The surface covered by this nanobody lay on a bacterial putative transcriptional regulator of the XRE family. It combined one face of a helix, where charged side chains surrounded a leucine and an alanine, with a neighbouring stretch of loop and helix bearing two aspartates.

Target sequence: MMAYANKAFDAFTVKLGRKIQELREAKGYSQEKLAYLSDLDRVSIGYIEQGRRSPKLSTLFVLAKQLDVSVADFFTGL

Starting nanobody: DVQLQESGGGSVQAGGSLTLSCTASGLVSDILVMGWYRQAPGKERELIATITRRGEPFYKDSVQGRFIITRDNTGDNTKSTVTLQMNRLKPEDTAVYYCNTFSAYSIRSTWGQGTRVTVSS

Predicted starting complex, target first:
């Protein structure tokens, strides 16, 4: 991945992770509960929220369902 | 931007009821979640109740069955109002209650200035 693309991607991933974290907390879910509902391990939720791991598109669809938002909402304002 | 106007609150004896209201104005069509947190003296702010844009509510266990959150996005897209009906209030519910909104365009919440609720025994 080009150095410029890596910086933009990293910034995007951090913002996405923060949005997921905020939505999870607003729903009263622990990371463990969201992982269970989404068929993910808890460590993956933690890394995604920290921006240390980018979720697959399929993961975003499951998270959107569990967080009661659309997939488009994850990208809005990023 | 979103601006919040809170109302309601006050003092009531245990067993009583109060209603809090919070009206968001501005770019309200993209507010994904609205709700209330509360903070008692010496304690951390805690999530009490939220409601999503699609109407799915969440309640903290200690208020489940006593508090009812509703959200009204009717009419024009310039205002969104959330209401918290608080029934069978207990002295433990005494706190400052903060309206909170989370927008699709923000990675940070917007907070109200707080509304004091006092429940005396």
């Amino acid at each position: 991945m080009m150095a410029y693309a890596n910086k933009a991607f990293d910034a995007f991933t951090v913002k996405l992770g923060r949005k997921i974290q905020e939505l999870r907390e607003a729903k009263g879910y622990s990371q463990e509960k969201l992982a269970y509902l989404s068929d993910l391990d808890r460590v993956s939720i933690g890394y995604i929220e920290q921006g240390r791991r980018s979720p697959k598109l399929s993961t975003l669809f499951v998270l959107a369902k569990q967080l009661d938002v659309s997939v488009a909402d994850f990208f809005t304002g990023l | 931007d979103v601006q919040l106007q809170e109302s309601g609150g006050g003092s009531v004896q245990a067993g009583g009821s109060l209603t809090l209201s919070c009206t968001a104005s501005g770019l309200v069509s993209d507010i994904l979640v609205m709700g209330w947190y509360r903070q008692a003296p010496g304690k951390e702010r805690e999530l009490i109740a939220t409601i999503t844009r699609r109407g799915e509510p969440f309640y903290k266990d200690s208020v489940q069955g006593r508090f009812i959150i509703t959200r009204d996005n009717t009419g024009d897209n310039t205002k969104s109002t959330v209401t918290l009906q608080m029934n069978r209030l207990k002295p433990e519910d005494t706190a400052v209650y903060y309206c909170n909104t989370f927008s699709a365009y923000s990675i940070r919440s917007t907070w109200g200035q707080g509304t004091r609720v006092t429940v005396s025994s």

All structures and binding outcomes came from computed models of the complex, not from measurement. Numbering is sequential along each chain rather than by an antibody scheme.

At the start, binder Leu32 and Val33 in CDR1 rested on target Leu23 and Ala26, respectively. CDR2 reached target Ala26, Lys27, Asp68 and Asp73, while CDR3 covered the helix from Lys15 to Leu23 and the loop at Thr76. Each candidate was made by mutating the parent, the best binder so far.

The first candidate carried Leu32Val, Thr52Met, Phe58Pro and Ile107Tyr, and its predicted interface was far worse than the parent's. Binder Leu32 had nestled against target Leu23, Val69 and Asp73, and Thr52 had hydrogen-bonded to target Asp68. Valine's shorter reach and methionine's lack of a hydroxyl may have undone both, but no reliable pose emerged to show it.

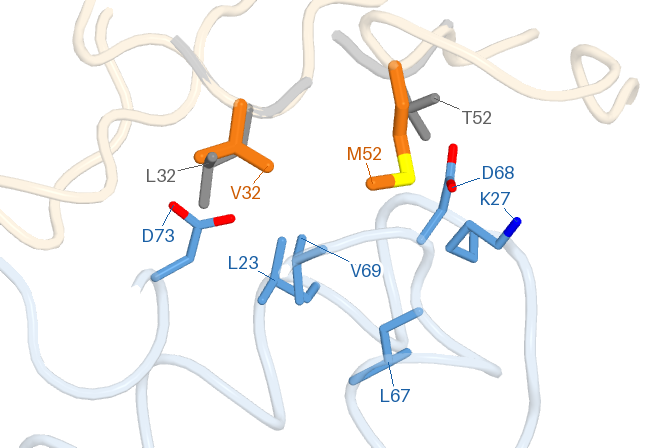
Thr52Met and Leu32Val are overlaid on the parent's pose near target Leu23, Asp68 and Val69, with old side chains gray, new ones orange and target residues blue. Throughout, dashed lines are the polar contacts of just the one model drawn; only those that persist from model to model count as bonds in the text.

With Arg54Tyr, Phe102Tyr and Ala104Tyr, modelled binding appeared greatly diminished. Tyrosine could not replace the salt bridge from binder Arg54 to target Asp68, and may have been too bulky where Ala104 had approached target Lys19 and Thr76. The complex was too uncertain to confirm either idea.

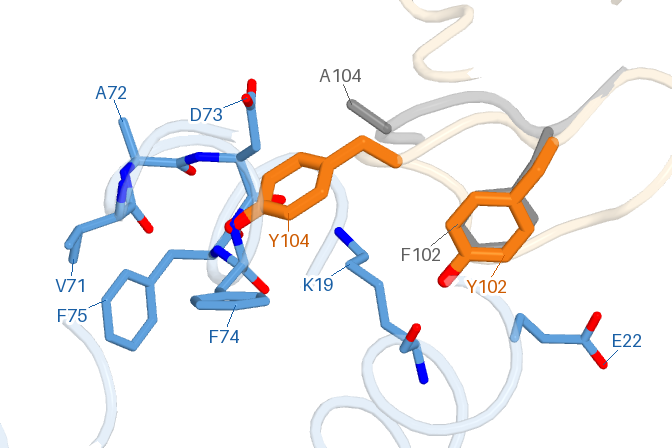
Ala104Tyr and Phe102Tyr are overlaid on the parent's pose near target Lys19, Glu22 and Asp73.

For Arg53Ser with Tyr105Pro, the prediction was severely impaired binding, with no dependable placement. Serine removed the charge that had paired with target Asp73, and proline removed the aromatic ring lying on target Thr76 and Gly77. Either mutation could have been responsible.

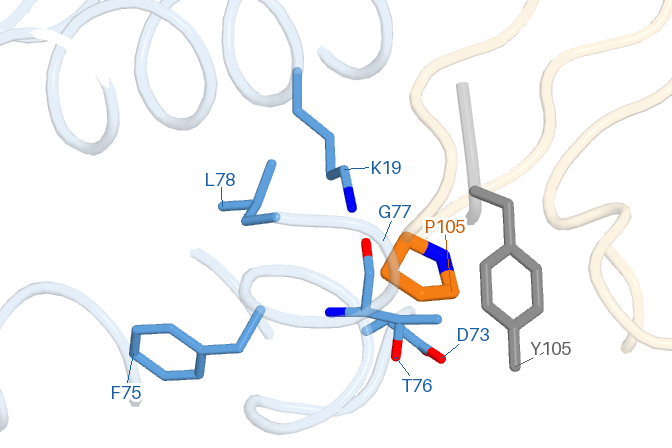
Tyr105Pro is overlaid on the parent's pose near target Thr76 and Gly77.

According to the model, Glu56Asn probably raised affinity. This CDR2 glutamate had formed a salt bridge with target Lys27, but also sat close to the like charge of target Asp68. Asparagine gave up the bridge and hydrogen-bonded to Asp68, suggesting that a neutral partner for the aspartate was worth more than the ion pair. This candidate became the parent.

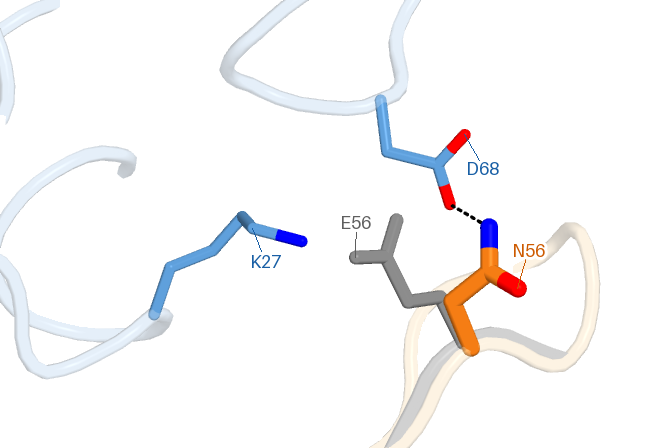
Glu56Asn is shown with target Lys27 and Asp68.

Arg53Pro, Phe58Leu, Phe102Leu and Ile107Val were predicted to yield a much looser binder. No clear pose remained. Three hydrophobic side chains along the target helix became smaller, while proline removed the partner of target Asp73 and may also have strained CDR2.

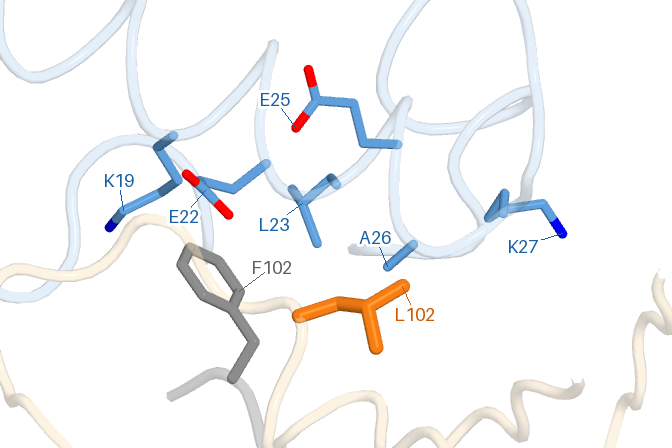
Phe102Leu is overlaid on the parent's pose near target Lys19, Glu22 and Leu23.

Against the parent, the candidate with Val33Phe, Arg54Ala, Phe102Leu and Ala104Gln had a looser computed hold. Binder Phe33 reached beyond target Ala26 to Leu23, Lys27 and Val69, and binder Gln104 added a hydrogen bond to target Thr76. However, Ala54 lost the salt bridge to target Asp68, and Leu102 no longer reached target Lys19. The added contacts apparently did not compensate.

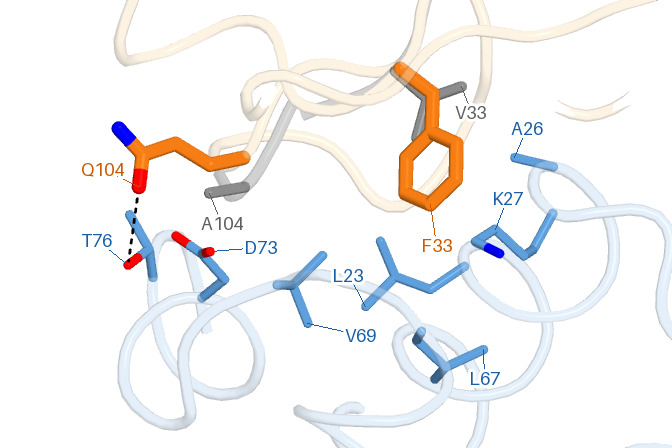
Ala104Gln and Val33Phe are shown with target Leu23, Ala26, Lys27 and Thr76.

The modelled interface for Thr50His, Phe58Glu and Ile107Tyr rated far below the parent's, and its geometry was unresolved. Binder Thr50 had hydrogen-bonded to the backbone of target Ala26, where histidine may not have fitted. Glutamate also put a charge where a ring had covered target Lys27 and Gly28.

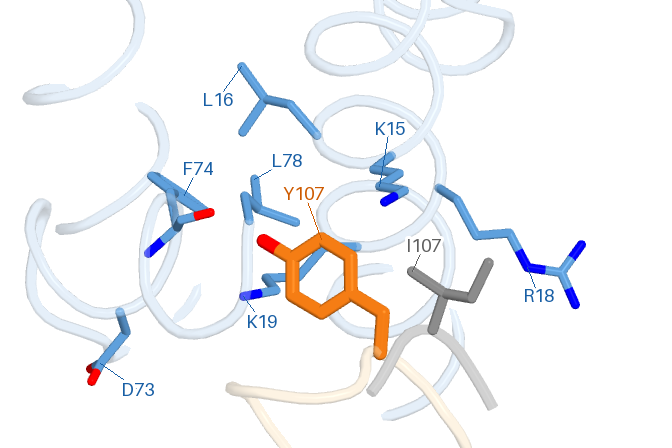
Ile107Tyr is overlaid on the parent's pose near target Lys15, Arg18 and Lys19.

In the presence of Thr52Ile, Asn56Ser and Ile107Lys, predicted binding fell sharply. Two hydrogen-bond partners of target Asp68 were replaced at once, and lysine brought positive charge to a position beside target Lys15 and Arg18. Repulsion was plausible, although there was no trustworthy structure to check.

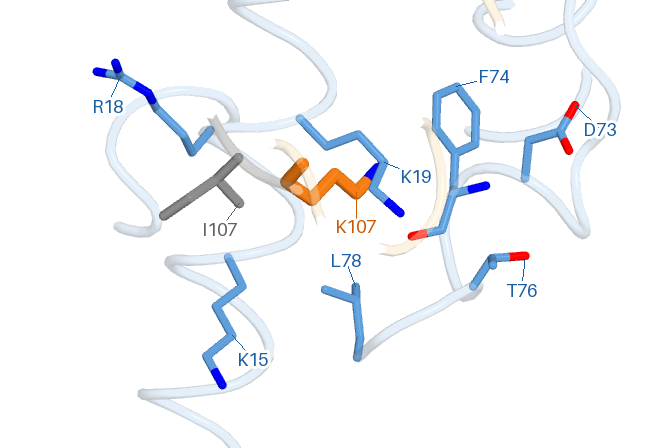
Ile107Lys is overlaid on the parent's pose near target Lys15 and Arg18.

For Arg53Lys, Asn56Leu, Pro57Ile and Phe102Tyr, the model returned much poorer binding and no settled pose. Leucine could not keep the hydrogen bond to target Asp68, and lysine offered target Asp73 the same charge in a different shape. Binder Pro57 had made no consistent contact, but may have shaped its loop.

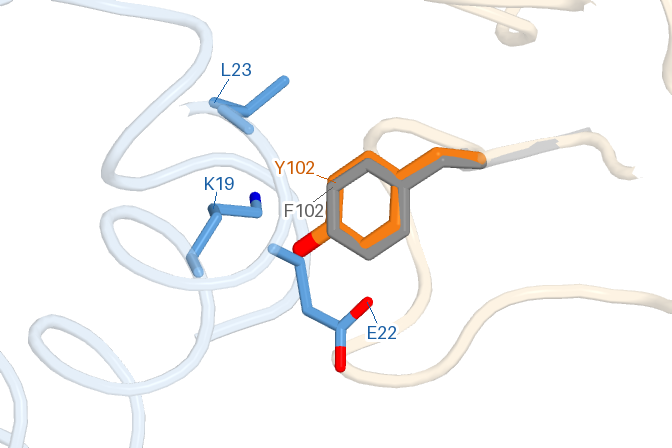
Phe102Tyr is shown with target Lys19, Glu22 and Leu23.

Together, Leu32Ile, Thr50Ile, Arg54Asn and Asn56Thr greatly lowered the expected affinity. The binder lost the hydroxyl that had bonded to target Ala26 and the charge that had paired with target Asp68. With its placement uncertain, these losses could not be separated from altered packing at binder position 32.

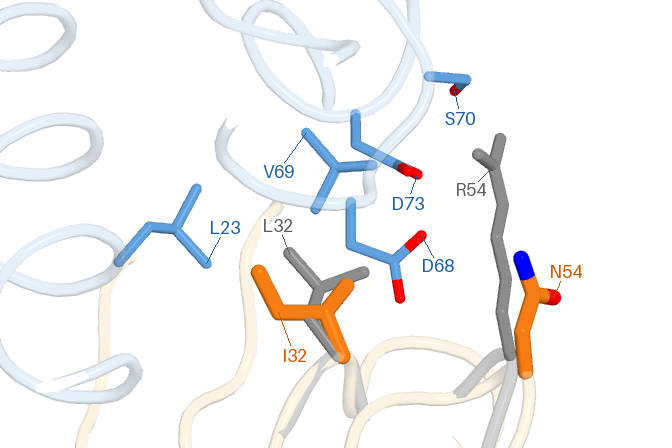
Leu32Ile and Arg54Asn are overlaid on the parent's pose near target Leu23, Asp68 and Asp73.

Tyr105Arg and Arg108Pro, both in CDR3, yielded a tighter binder in the prediction. Arg105 stayed on target Thr76 but left Gly77, Pro108 only grazed target Glu22, and binder Ile107 gained contact with target Lys19. These small shifts did not clearly explain the gain, though proline may have stiffened the loop. Both mutations were carried forward.

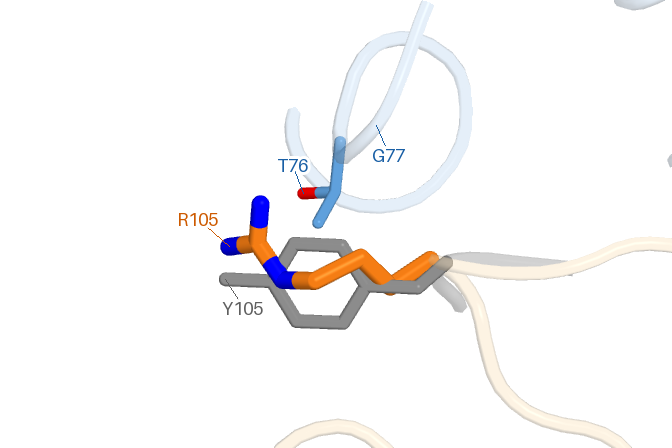
Tyr105Arg is shown with target Thr76 and Gly77.

Compared with this parent, the candidate with Phe58Met, Phe102Val and Ile107Val had a firmer modelled hold. Met58 retained only target Lys27, and Val102 only target Leu23. However, Val107 added target Glu22 to its contacts with Arg18 and Lys19, and the backbone of binder Ser109 gained a hydrogen bond to that glutamate. Smaller side chains may have let CDR3 settle against the helix. All three were kept.

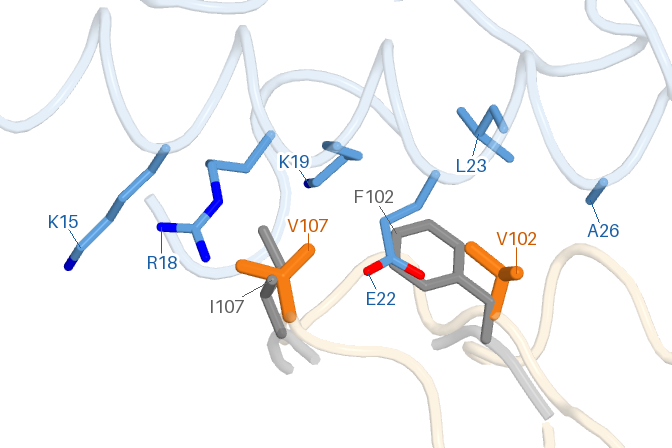
Ile107Val and Phe102Val are shown with target Arg18, Lys19, Glu22 and Leu23.

The computed interface for Asp30Tyr, Thr50Ser, Thr52Phe and Met58Leu was likely better than the parent's. Tyr30 rested on target Thr76, which aspartate had only brushed. Ser50 preserved the bond to the backbone of target Ala26, and Leu58 stayed on target Lys27. Phe52 spread across target Ala26, Lys27 and Asp68, while binder positions 52, 54 and 56 all lost their polar bonds to that aspartate. Broader packing may have outweighed those bonds, and this candidate became the parent.

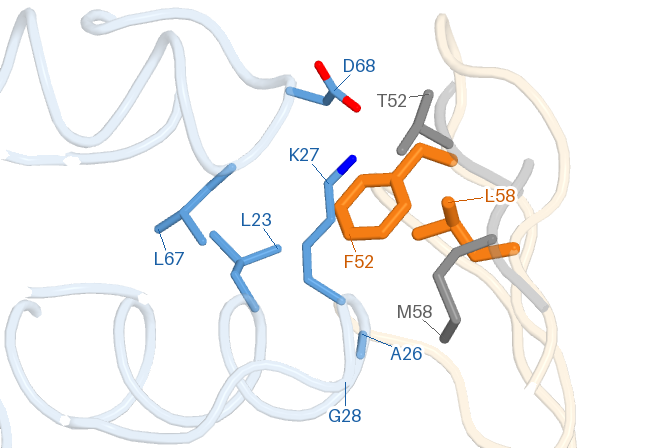
Thr52Phe and Met58Leu are shown with target Ala26, Lys27 and Asp68.

With Val33Phe, Arg53Gly and Val102Ile, binding appeared much weaker in the model, which found no convincing pose. Glycine removed the salt bridge to target Asp73. The two larger side chains may also have crowded target Leu23 and Ala26, the latter now covered by binder Phe52 as well.

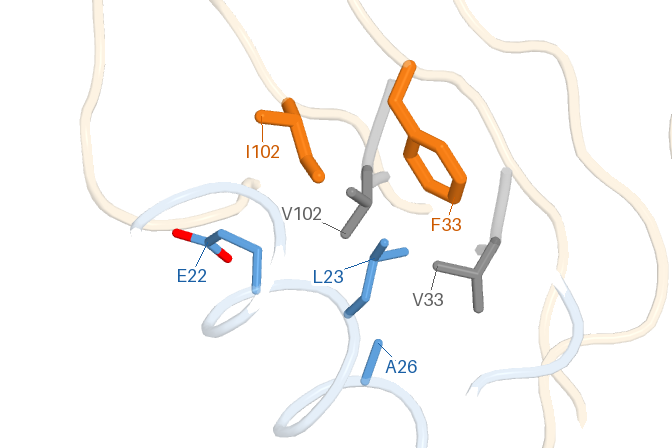
Val102Ile and Val33Phe are shown with target Glu22, Leu23 and Ala26.

The prediction for Leu32Ile, Ser50Gly and Arg54His was heavily impaired binding, without a well-defined complex. Binder Arg54 no longer had a stable contact to lose. The likelier causes were therefore the missing hydroxyl beside target Ala26, or isoleucine's different branching against target Leu23, Val69 and Asp73.

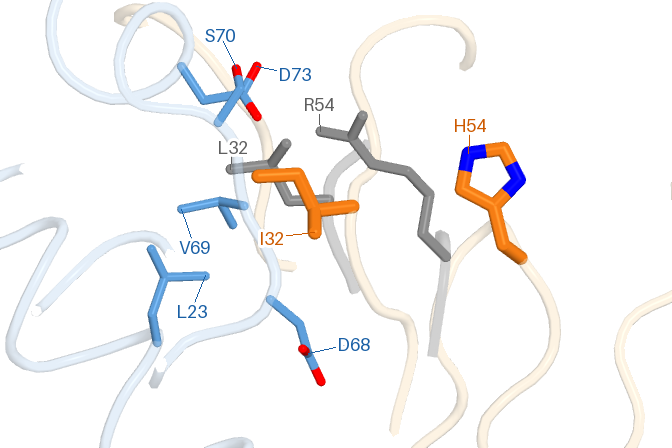
Leu32Ile and Arg54His are overlaid on the parent's pose near target Leu23, Asp68 and Val69.

By the model's estimate, Leu32Met, Arg54Ser and Ala104Ile lowered affinity steeply. Ser54 gained a hydrogen bond to target Asp68, and Ile104 kept alanine's contacts. However, Met32 lost target Leu23, and binder Ser109 lost a hydrogen bond to target Glu22. A poorer grip on the helix may have accounted for part of the drop.

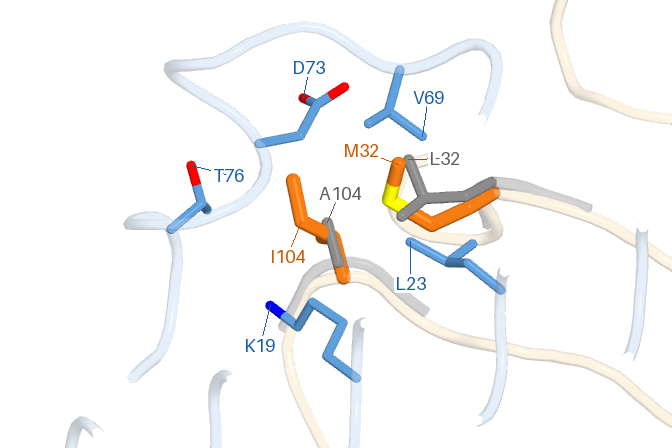
Ala104Ile and Leu32Met are shown with target Lys19, Leu23, Asp73 and Thr76.

Ser50Asp, Leu58Ala, Pro108Tyr and Ser109Asp gave a far looser predicted binder that could not be placed reliably. The two serines had hydrogen-bonded to the backbone of target Ala26 and to target Glu22. Aspartate lacked their donor hydroxyl and may have repelled the glutamate, while alanine offered little to cover target Lys27.

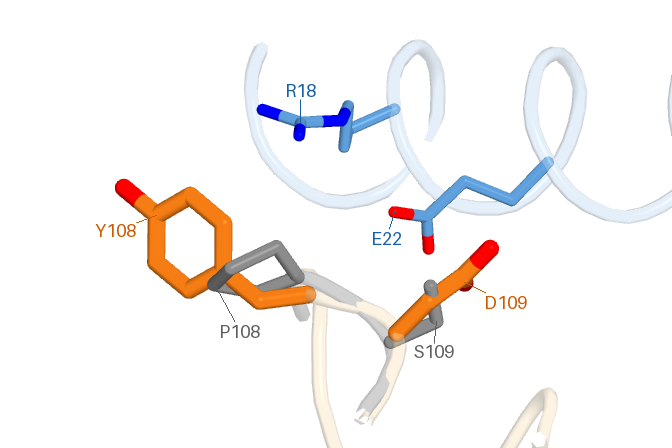
Ser109Asp and Pro108Tyr are overlaid on the parent's pose near target Arg18 and Glu22.

The best design overall carried Asp30Tyr, Thr50Ser, Thr52Phe, Glu56Asn, Phe58Leu, Phe102Val, Tyr105Arg, Ile107Val and Arg108Pro. Its interface was modelled with confidence, and it was predicted to bind far better than the starting nanobody.

Final sequence: DVQLQESGGGSVQAGGSLTLSCTASGLVSYILVMGWYRQAPGKERELIASIFRRGNPLYKDSVQGRFIITRDNTGDNTKSTVTLQMNRLKPEDTAVYYCNTVSARSVPSTWGQGTRVTVSS

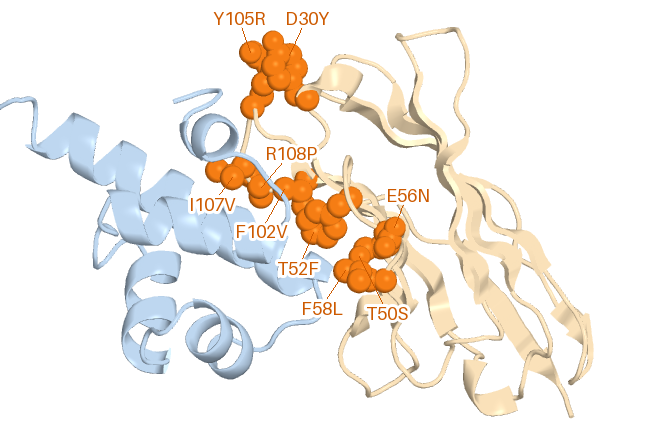
The final complex is shown with the target pale blue, the binder pale orange and side chains differing from the start as orange spheres.

The predictions favored hydrophobic cover along the target helix, pinned by a few polar bonds. In the binder, this meant Leu32 and a compact Val102 on target Leu23, Val33 on target Ala26, Phe52 and Leu58 over target Lys27, and Val107 against target Lys15, Arg18 and Lys19. Binder Tyr30 and a small Ala104 covered target Thr76. The polar anchors were a small hydroxyl side chain at binder position 50 for the backbone of target Ala26, Arg53 for target Asp73, the Ala104 backbone for target Lys19, and Ser109 for target Glu22.

The predictions disfavored an acidic residue at binder position 56, beside target Asp68. They also went against every candidate that replaced binder Leu32 or Arg53, removed the hydroxyl at 50, enlarged 33 or 104, or put tyrosine or lysine at 107. Only Glu56Asn was tested alone, so the other preferences remained inferences from mutations made together.